Designing a nanobody against a lipoprotein

A glycine lies exposed on a helix of the target, a lipoprotein. Having no side chain, it leaves a low spot among hydrophobic and charged neighbors, close to a stretch of strand and loop. The binder is a nanobody, and all structures and binding outcomes described here are computed, not measured.

Target sequence: MKHRYAMLLVLLLMTGCATSPQAPEPRELAMAAPPEQTLREVVGLLMEEGYVIRRADADQGRVEAVLARWPGYRVEVMVTPEGQGSRTSLTATRSGRPLPPHTLDPLLAELQRRVGLAPR

Starting nanobody: QVQLQESGGGLVQAGGSLRLSCAVSGSVSSVDFYGWYRQAPGKQREFVASISSDGRTYYRDSVKGRFTISRDNAKNTVYLQMNSLKPEDTAVYYCNAISFNPFLPEGGYQYWGQGTQVTVSS

Co-folded model of the target and the binder:
Amino acid sequence: MKHRYAMLLVLLLMTGCATSPQAPEPRELAMAAPPEQTLREVVGLLMEEGYVIRRADADQGRVEAVLARWPGYRVEVMVTPEGQGSRTSLTATRSGRPLPPHTLDPLLAELQRRVGLAPR
Amino acid sequence: QVQLQESGGGLVQAGGSLRLSCAVSGSVSSVDFYGWYRQAPGKQREFVASISSDGRTYYRDSVKGRFTISRDNAKNTVYLQMNSLKPEDTAVYYCNAISFNPFLPEGGYQYWGQGTQVTVSS
């Protein structure tokens, strides 16, 4: 009797969690700067925008950050090599749900402005 | 391990200047960013400025043009030059260091100093 209720409760909770789409479509942009420079600019820009850096892994080109004010976006950024430059991929959630894909385009546009220009 | 010690805080009139210093010791070669944060009473700690290992600087909008972060590698010291100070700059200022090296021990990811009080009077 108790094991049947425990199994049903676990299945209901797991089913409820599984009905939410959790794989947001990433926003991607090509950057003129190499991956290491782009990664540093990503972290610096996120700090300027009020994000708290939760994880950064220079070997994987990965940054995870959370906005420390409302609406509390959680972002994951991947920076990978592409030719002489890099490719930046951003995904974002709020309260575990994907944001519309263009919600943080101003952030990506500013990043590209900073690292998309070749130094003279 | 990275250790950070702030100094240079104090009382200053509005429009005045202060320079904060952060003495850095320990595994300094592994640091990717040095920064300054501040916390006013009843508010959350907020970003002020940072400098990356390659020398690029980043600022909170409200301090751009007034504050300058810099680093003296020979002295292992990070500075925050604060000009045109306003009463809203009143806070405890904290030095911060961040390392993105995944091979460092747990707890070595981010380091904080003890804080130094800055008070700007009207």
């Amino acid at each position: 009797m108790k094991h049947r209720y425990a199994m049903l409760l676990v299945l209901l909770l797991m089913t409820g969690c599984a009905t939410s789409p959790q794989a947001p479509e990433p926003r991607e942009l090509a950057m003129a700067a190499p991956p290491e420079q782009t990664l540093r600019e990503v972290v610096g820009l996120l700090m300027e925008e009020g994000y708290v850096i939760r994880r950064a892994d220079a070997d994987q080109g990965r940054v995870e950050a959370v906005l420390a004010r409302w609406p509390g976006y959680r972002v994951e950024v991947m920076v990978t090599p592409e030719g002489q430059g890099s490719r930046t991929s951003l995904t974002a959630t709020r309260s575990g749900r994907p944001l519309p894909p263009h919600t943080l385009d101003p952030l990506l546009a500013e990043l590209q402005r900073r690292v998309g220009l070749a130094p003279r | 391990q990275v250790q950070l010690q702030e100094s240079g805080g104090g009382l200053v009139q509005a429009g005045g200047s202060l320079r904060l210093s952060c003495a850095v010791s320990g595994s300094v070669s592994s640091v990717d960013f040095y920064g300054w944060y501040r916390q006013a009473p009843g508010k959350q700690r907020e970003f002020v400025a940072s400098i990356s290992s390659d020398g690029r600087t980043y600022y909170r909008d409200s301090v751009k043009g007034r504050f300058t972060i810099s680093r003296d590698n020979a002295k292992n010291t990070v500075y925050l030059q604060m000009n045109s100070l306003k009463p809203e700059d009143t806070a405890v200022y904290y030095c911060n260091a961040i390392s993105f090296n995944p091979f460092l021990p747990e707890g070595g990811y981010q380091y904080w100093g003890q804080g130094t009080q800055v008070t700007v009077s009207s």

Numbering runs sequentially along each chain, without an antibody scheme. At the start, binder Phe33 and Tyr58 cover that glycine, target Gly44. Binder Asp54 and Arg56 form salt bridges with target Arg40 and Glu41, respectively, while the CDR3 loop reaches the strand. Each variant is compared with the baseline, the best design so far.

Does Thr57Asp/Phe100Ser/Phe103Arg/Tyr109Ala bring about stronger binding than the starting design's? No, predicted binding weakens greatly. In the baseline, binder Phe100 rests against target Val43, Ala56 and Ala58, and binder Tyr109 against target Arg55, while the other two positions make only glancing contact. The variant has no reliable pose. Losing aromatic packing is a plausible cause, but no single change can be blamed.

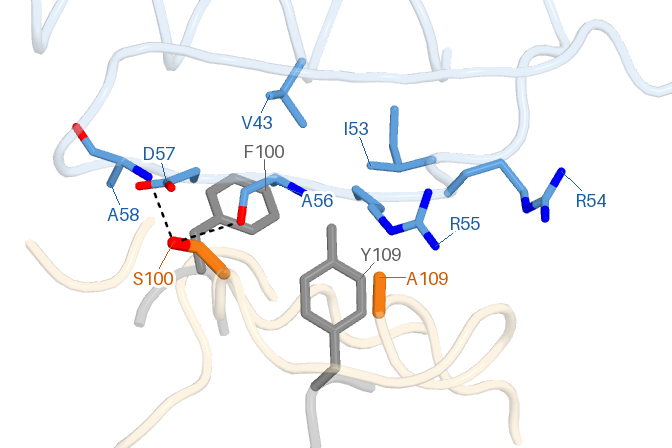
Phe100Ser and Tyr109Ala, with old side chains gray, new ones orange, and target residues including Val43, Arg55, Ala56 and Ala58 blue. Only one of the repeated predictions is pictured each time, with dashes for its possible hydrogen bonds; the description keeps to bonds found in a majority of the models.

Does Pro102Ile impair binding to the target? No, it greatly improves predicted binding, and this variant becomes the baseline. The CDR3 proline only grazes target Asp59, and isoleucine finds no lasting partner, so local contacts do not explain the gain. Elsewhere, binder Lys64 gains a salt bridge with target Glu48. Removing proline's backbone constraint may let the loop settle more comfortably.

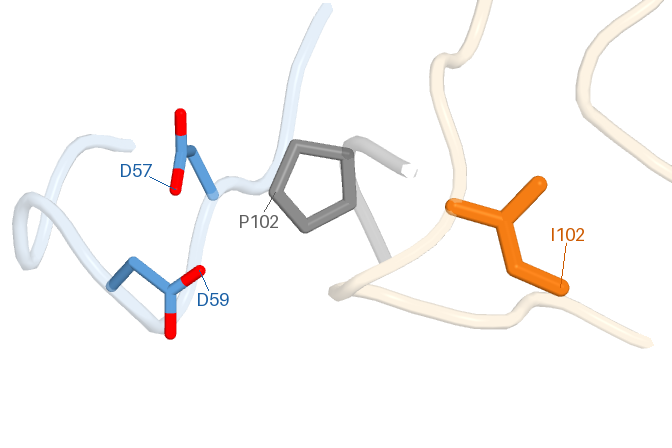
Pro102Ile with target Asp57 and Asp59.

Would Ser50Gly/Arg56Ile/Phe100His/Glu106Ile be a step backward? Yes, predicted binding worsens sharply, and the binder cannot be placed with confidence. Isoleucines cannot replace the salt bridges from binder Arg56 and Glu106 to target Glu41 and Arg54, respectively. Histidine also brings polarity to the largely hydrophobic patch around target Leu39 and Val43, while binder Ser50 has only a light touch on target Met47 to lose. These effects cannot be separated.

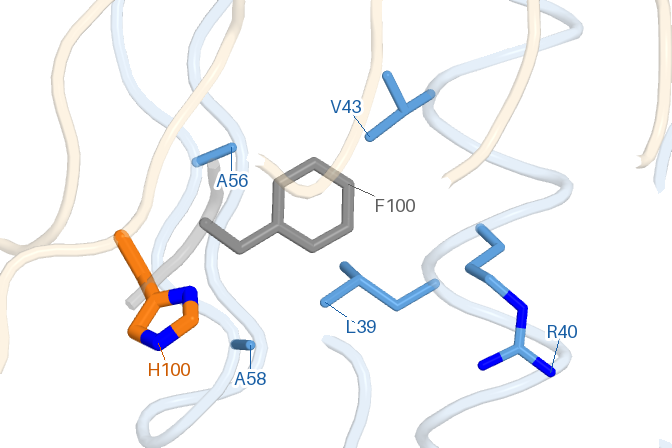
Phe100His with target Leu39, Arg40, Val43, Ala56 and Ala58.

Is Ile102Gly harmful or helpful? Neither, by prediction, so the baseline keeps isoleucine. Neither residue holds a steady contact with the target, which suggests that the earlier gain comes from removing proline. The bridge between binder Lys64 and target Glu48 disappears at no evident cost.

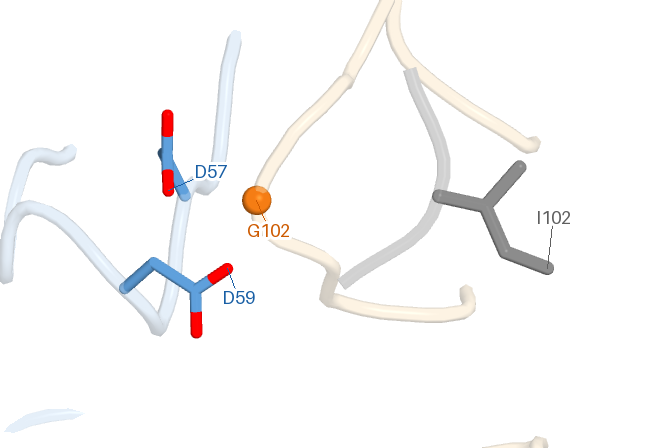
Ile102Gly with target Asp57 and Asp59, the old binder overlaid on the new pose.

What is the verdict on Ser50Asn/Ser53Pro/Tyr58Asn/Phe100Tyr: tighter, looser or the same binding? Much looser, as modelled, with no dependable pose. In the baseline, binder Tyr58 hydrogen-bonds to target Glu41 and lies across Gly44 and Glu48, a span asparagine is too short to cover. The two CDR2 serines only skim target Met47 and Arg40. Proline might distort their loop, and tyrosine at binder position 100 adds a hydroxyl near hydrophobic surface, so several causes are possible.

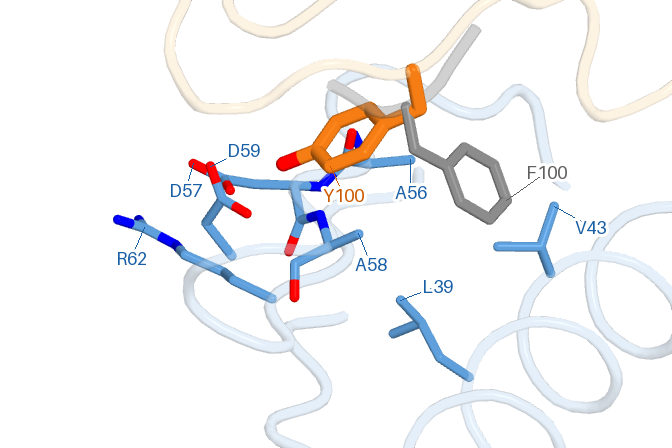
Phe100Tyr, overlaid on the earlier pose, with target residues including Leu39, Val43, Ala56 and Ala58.

Does Phe33Leu/Ser52Gly/Tyr58Trp/Phe100Asn make the association less stable? Yes, it is predicted to be far less stable, and no convincing complex emerges. Both binder rings over target Gly44 are replaced, and tryptophan lacks the hydroxyl of Tyr58. Binder position 100 turns polar, while Ser52, which brushes target Arg40, loses its side chain. Disrupted packing is a likely explanation, though each change's share is unknown.

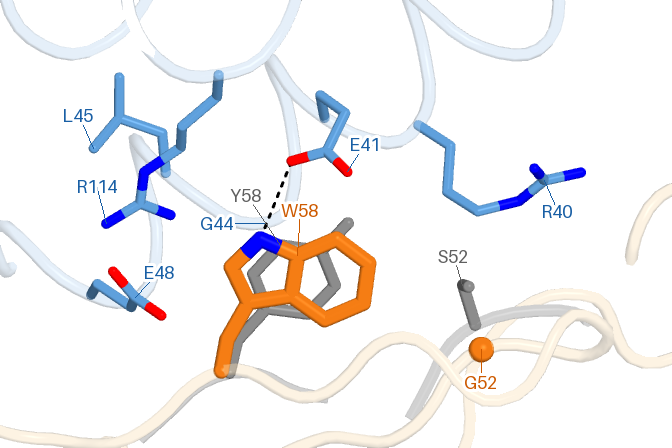
Tyr58Trp and Ser52Gly with target residues including Arg40, Glu41, Gly44 and Glu48.

Does Phe33Met bring about stronger binding than the baseline's? No, predicted binding roughly matches it, and phenylalanine stays. The ring in CDR1 covers target Arg40, Val43, Gly44 and Met47, whereas methionine keeps only Val43 and Met47. Covering those hydrophobic side chains may be this position's main job.

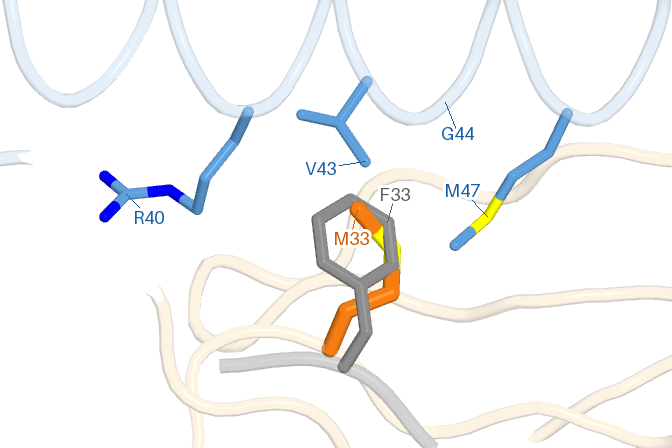
Phe33Met with target Arg40, Val43, Gly44 and Met47.

Does Arg56Glu impair binding? Yes, computed binding is severely impaired. The CDR2 arginine pairs with target Glu41, but glutamate carries the same charge as that partner and makes no stable contact. The pose shifts, with binder Ile98 settling against target Ile53 and binder Lys64 losing target Glu48. Loss of the positive charge probably drives the decline, perhaps aided by repulsion.

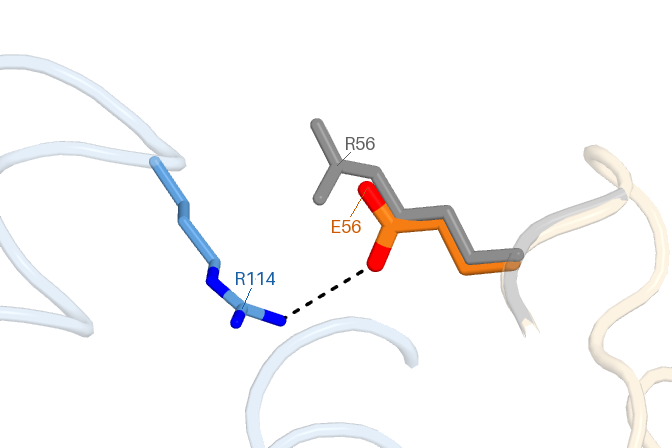
Arg56Glu with target Arg114, the old binder overlaid on the new pose.

Would Ser52Trp be a step backward? Yes, a large one in the prediction, leaving no trustworthy pose. The binder's serine makes only slight contact with target Arg40, but slight contact need not mean spare room. A bulky indole probably crowds the space between CDR2 and the helix.

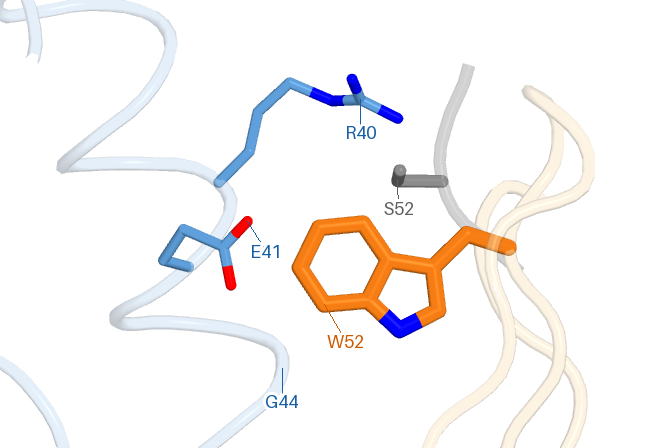
Ser52Trp with target Arg40, Glu41 and Gly44.

Is Glu106Gln harmful or helpful? Apparently neither, as modelled, and the baseline stands. The CDR3 glutamate forms a salt bridge with target Arg54, while neutral glutamine merely grazes target Arg55. This bridge seems dispensable, as often happens when water competes for the charges.

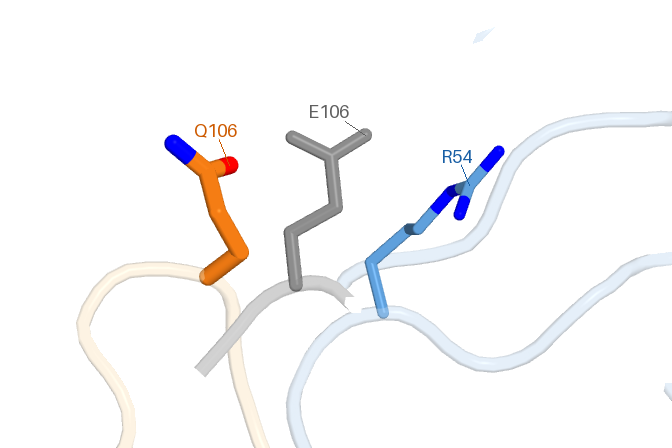
Glu106Gln with target Arg54, the old binder overlaid on the new pose.

Is binding tighter, looser or the same with Asp54Thr/Arg56Thr/Tyr58Phe/Leu104Ala? Far looser, by prediction, and the binder's placement becomes uncertain. The threonines remove the charges that pair with target Arg40 and Glu41, and phenylalanine cannot keep tyrosine's hydrogen bond to Glu41. Binder Leu104 has only faint contact with target Arg54 and Ala56 to give up. Losing binder Arg56 may be enough, but this variant does not isolate it.

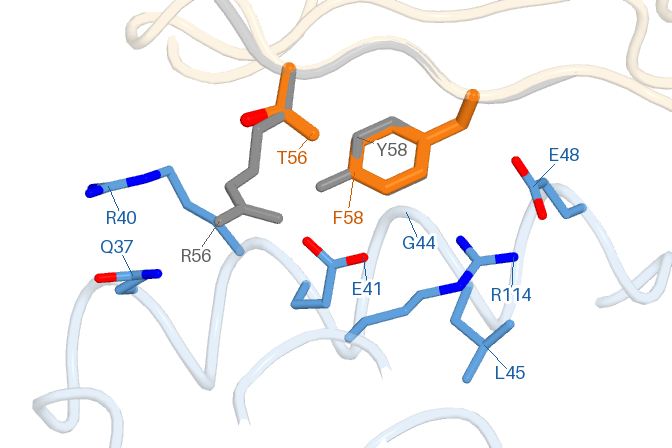
Tyr58Phe and Arg56Thr, overlaid on the earlier pose, with target residues including Glu41, Gly44 and Glu48.

Does Ser52Val make the association less stable? Yes, its expected stability falls steeply. Serine's light touch on target Arg40 gives way to a complex with no reliable pose. Even a modest branched side chain fares poorly, suggesting that this position needs serine's small size, its hydroxyl, or both.

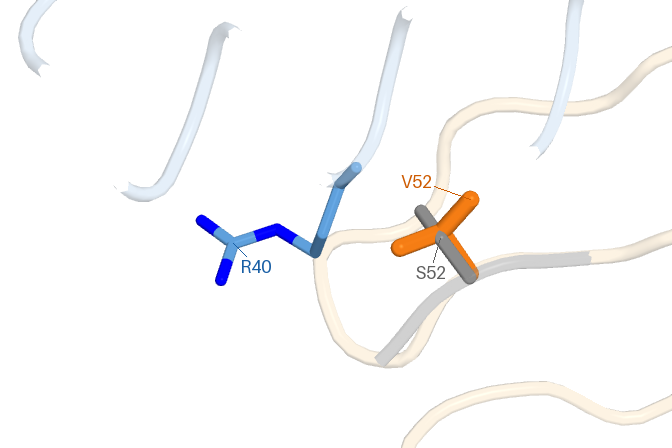
Ser52Val, overlaid on the earlier pose, with target Arg40.

Does Arg56Gln bring about stronger binding? No, modelled binding is much weaker, with no credible arrangement of the chains. Glutamine can form hydrogen bonds but cannot reproduce arginine's salt bridge to target Glu41. Since a neutral replacement suffers too, repulsion alone seems unlikely to explain the glutamate result.

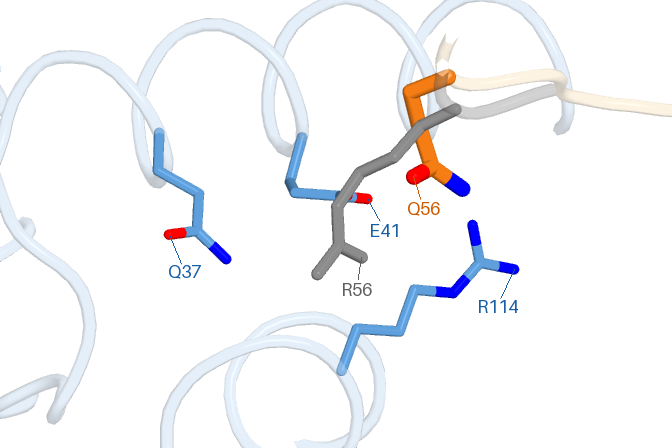
Arg56Gln with target Gln37, Glu41 and Arg114.

Does Asp54Leu impair binding? No, predicted binding is left about intact, though the change is not carried forward. Leucine still leans on target Arg40 but gives up aspartate's salt bridge. Binder Asp32 now pairs with that arginine, which may compensate.

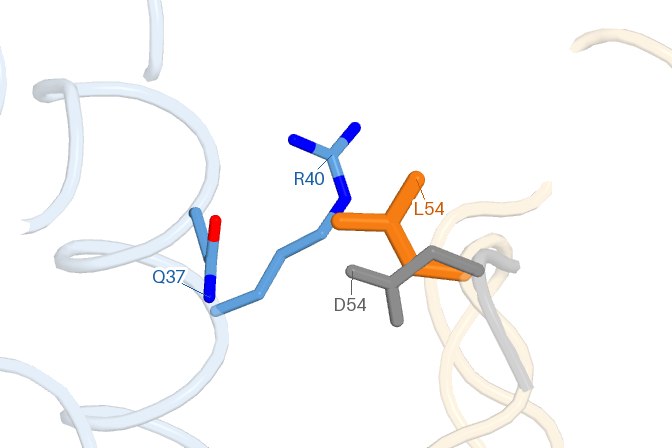
Asp54Leu with target Gln37 and Arg40.

Would Ile98Leu/Phe100Met/Ile102Gly/Leu104Ile be a step backward? No, it is a predicted step forward and becomes the baseline. Binder Met100 keeps phenylalanine's packing against target Leu39, Ala56 and Ala58, gives up Arg40 and Val43, and adds a backbone-to-backbone hydrogen bond with Ala58. The other contacts are light: binder Leu98 adds target Val43 and Ile53 to Met47, binder Gly102 now brushes target Ala56 and Asp57, and binder Ile104 keeps target Arg54 but leaves Ala56. A more flexible CDR3 may fit the target more closely, but the credit belongs to the changes together.

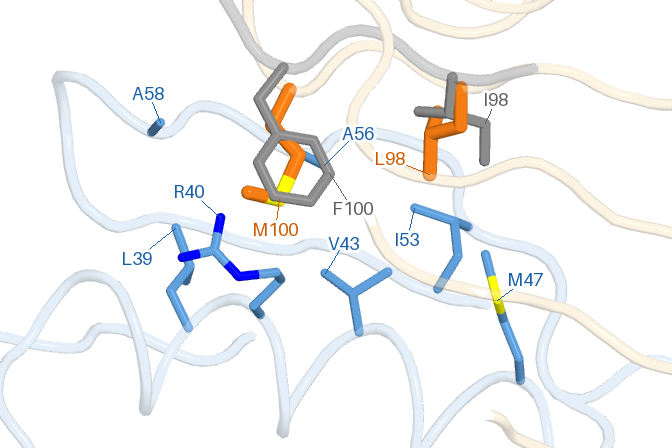
Phe100Met and Ile98Leu with target residues including Leu39, Val43, Met47, Ile53, Ala56 and Ala58.

This variant is the best overall. It differs from the start by Ile98Leu/Phe100Met/Pro102Gly/Leu104Ile, has a confidently modelled interface, and is predicted to bind far better than the starting nanobody.

Final sequence: QVQLQESGGGLVQAGGSLRLSCAVSGSVSSVDFYGWYRQAPGKQREFVASISSDGRTYYRDSVKGRFTISRDNAKNTVYLQMNSLKPEDTAVYYCNALSMNGFIPEGGYQYWGQGTQVTVSS

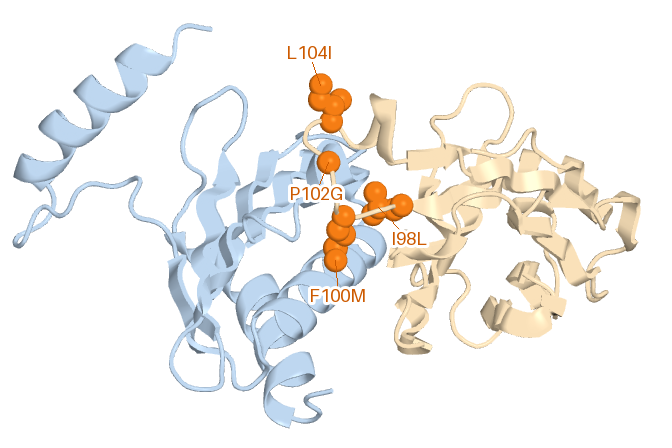
The final complex, with the target pale blue, the binder pale orange, and side chains that differ from the start as orange spheres.

What does this target want from a binder? The predictions favor hydrophobic cover over the helix at target Val43, Gly44 and Met47, supplied by binder Phe33, Phe47 and Tyr58, with methionine tolerated at 33. They favor binder Arg56 opposite target Glu41. Binder Tyr58 also hydrogen-bonds to that glutamate and looks worth keeping, although it is never changed alone. The backbone of binder Tyr59 holds target Glu48, while the salt bridges from binder Asp54, Lys64 and Glu106 each appear expendable.

In CDR3, the predictions favor a hydrophobic residue at 100 against target Leu39, Ala56 and Ala58, with methionine in the remodelled loop faring best, and isoleucine or glycine at 102. They argue against proline at 102, larger hydrophobic replacements for Ser52, and neutralizing or reversing the charge at 56. More polar residues at 100 also look risky, though that evidence comes only from combined changes.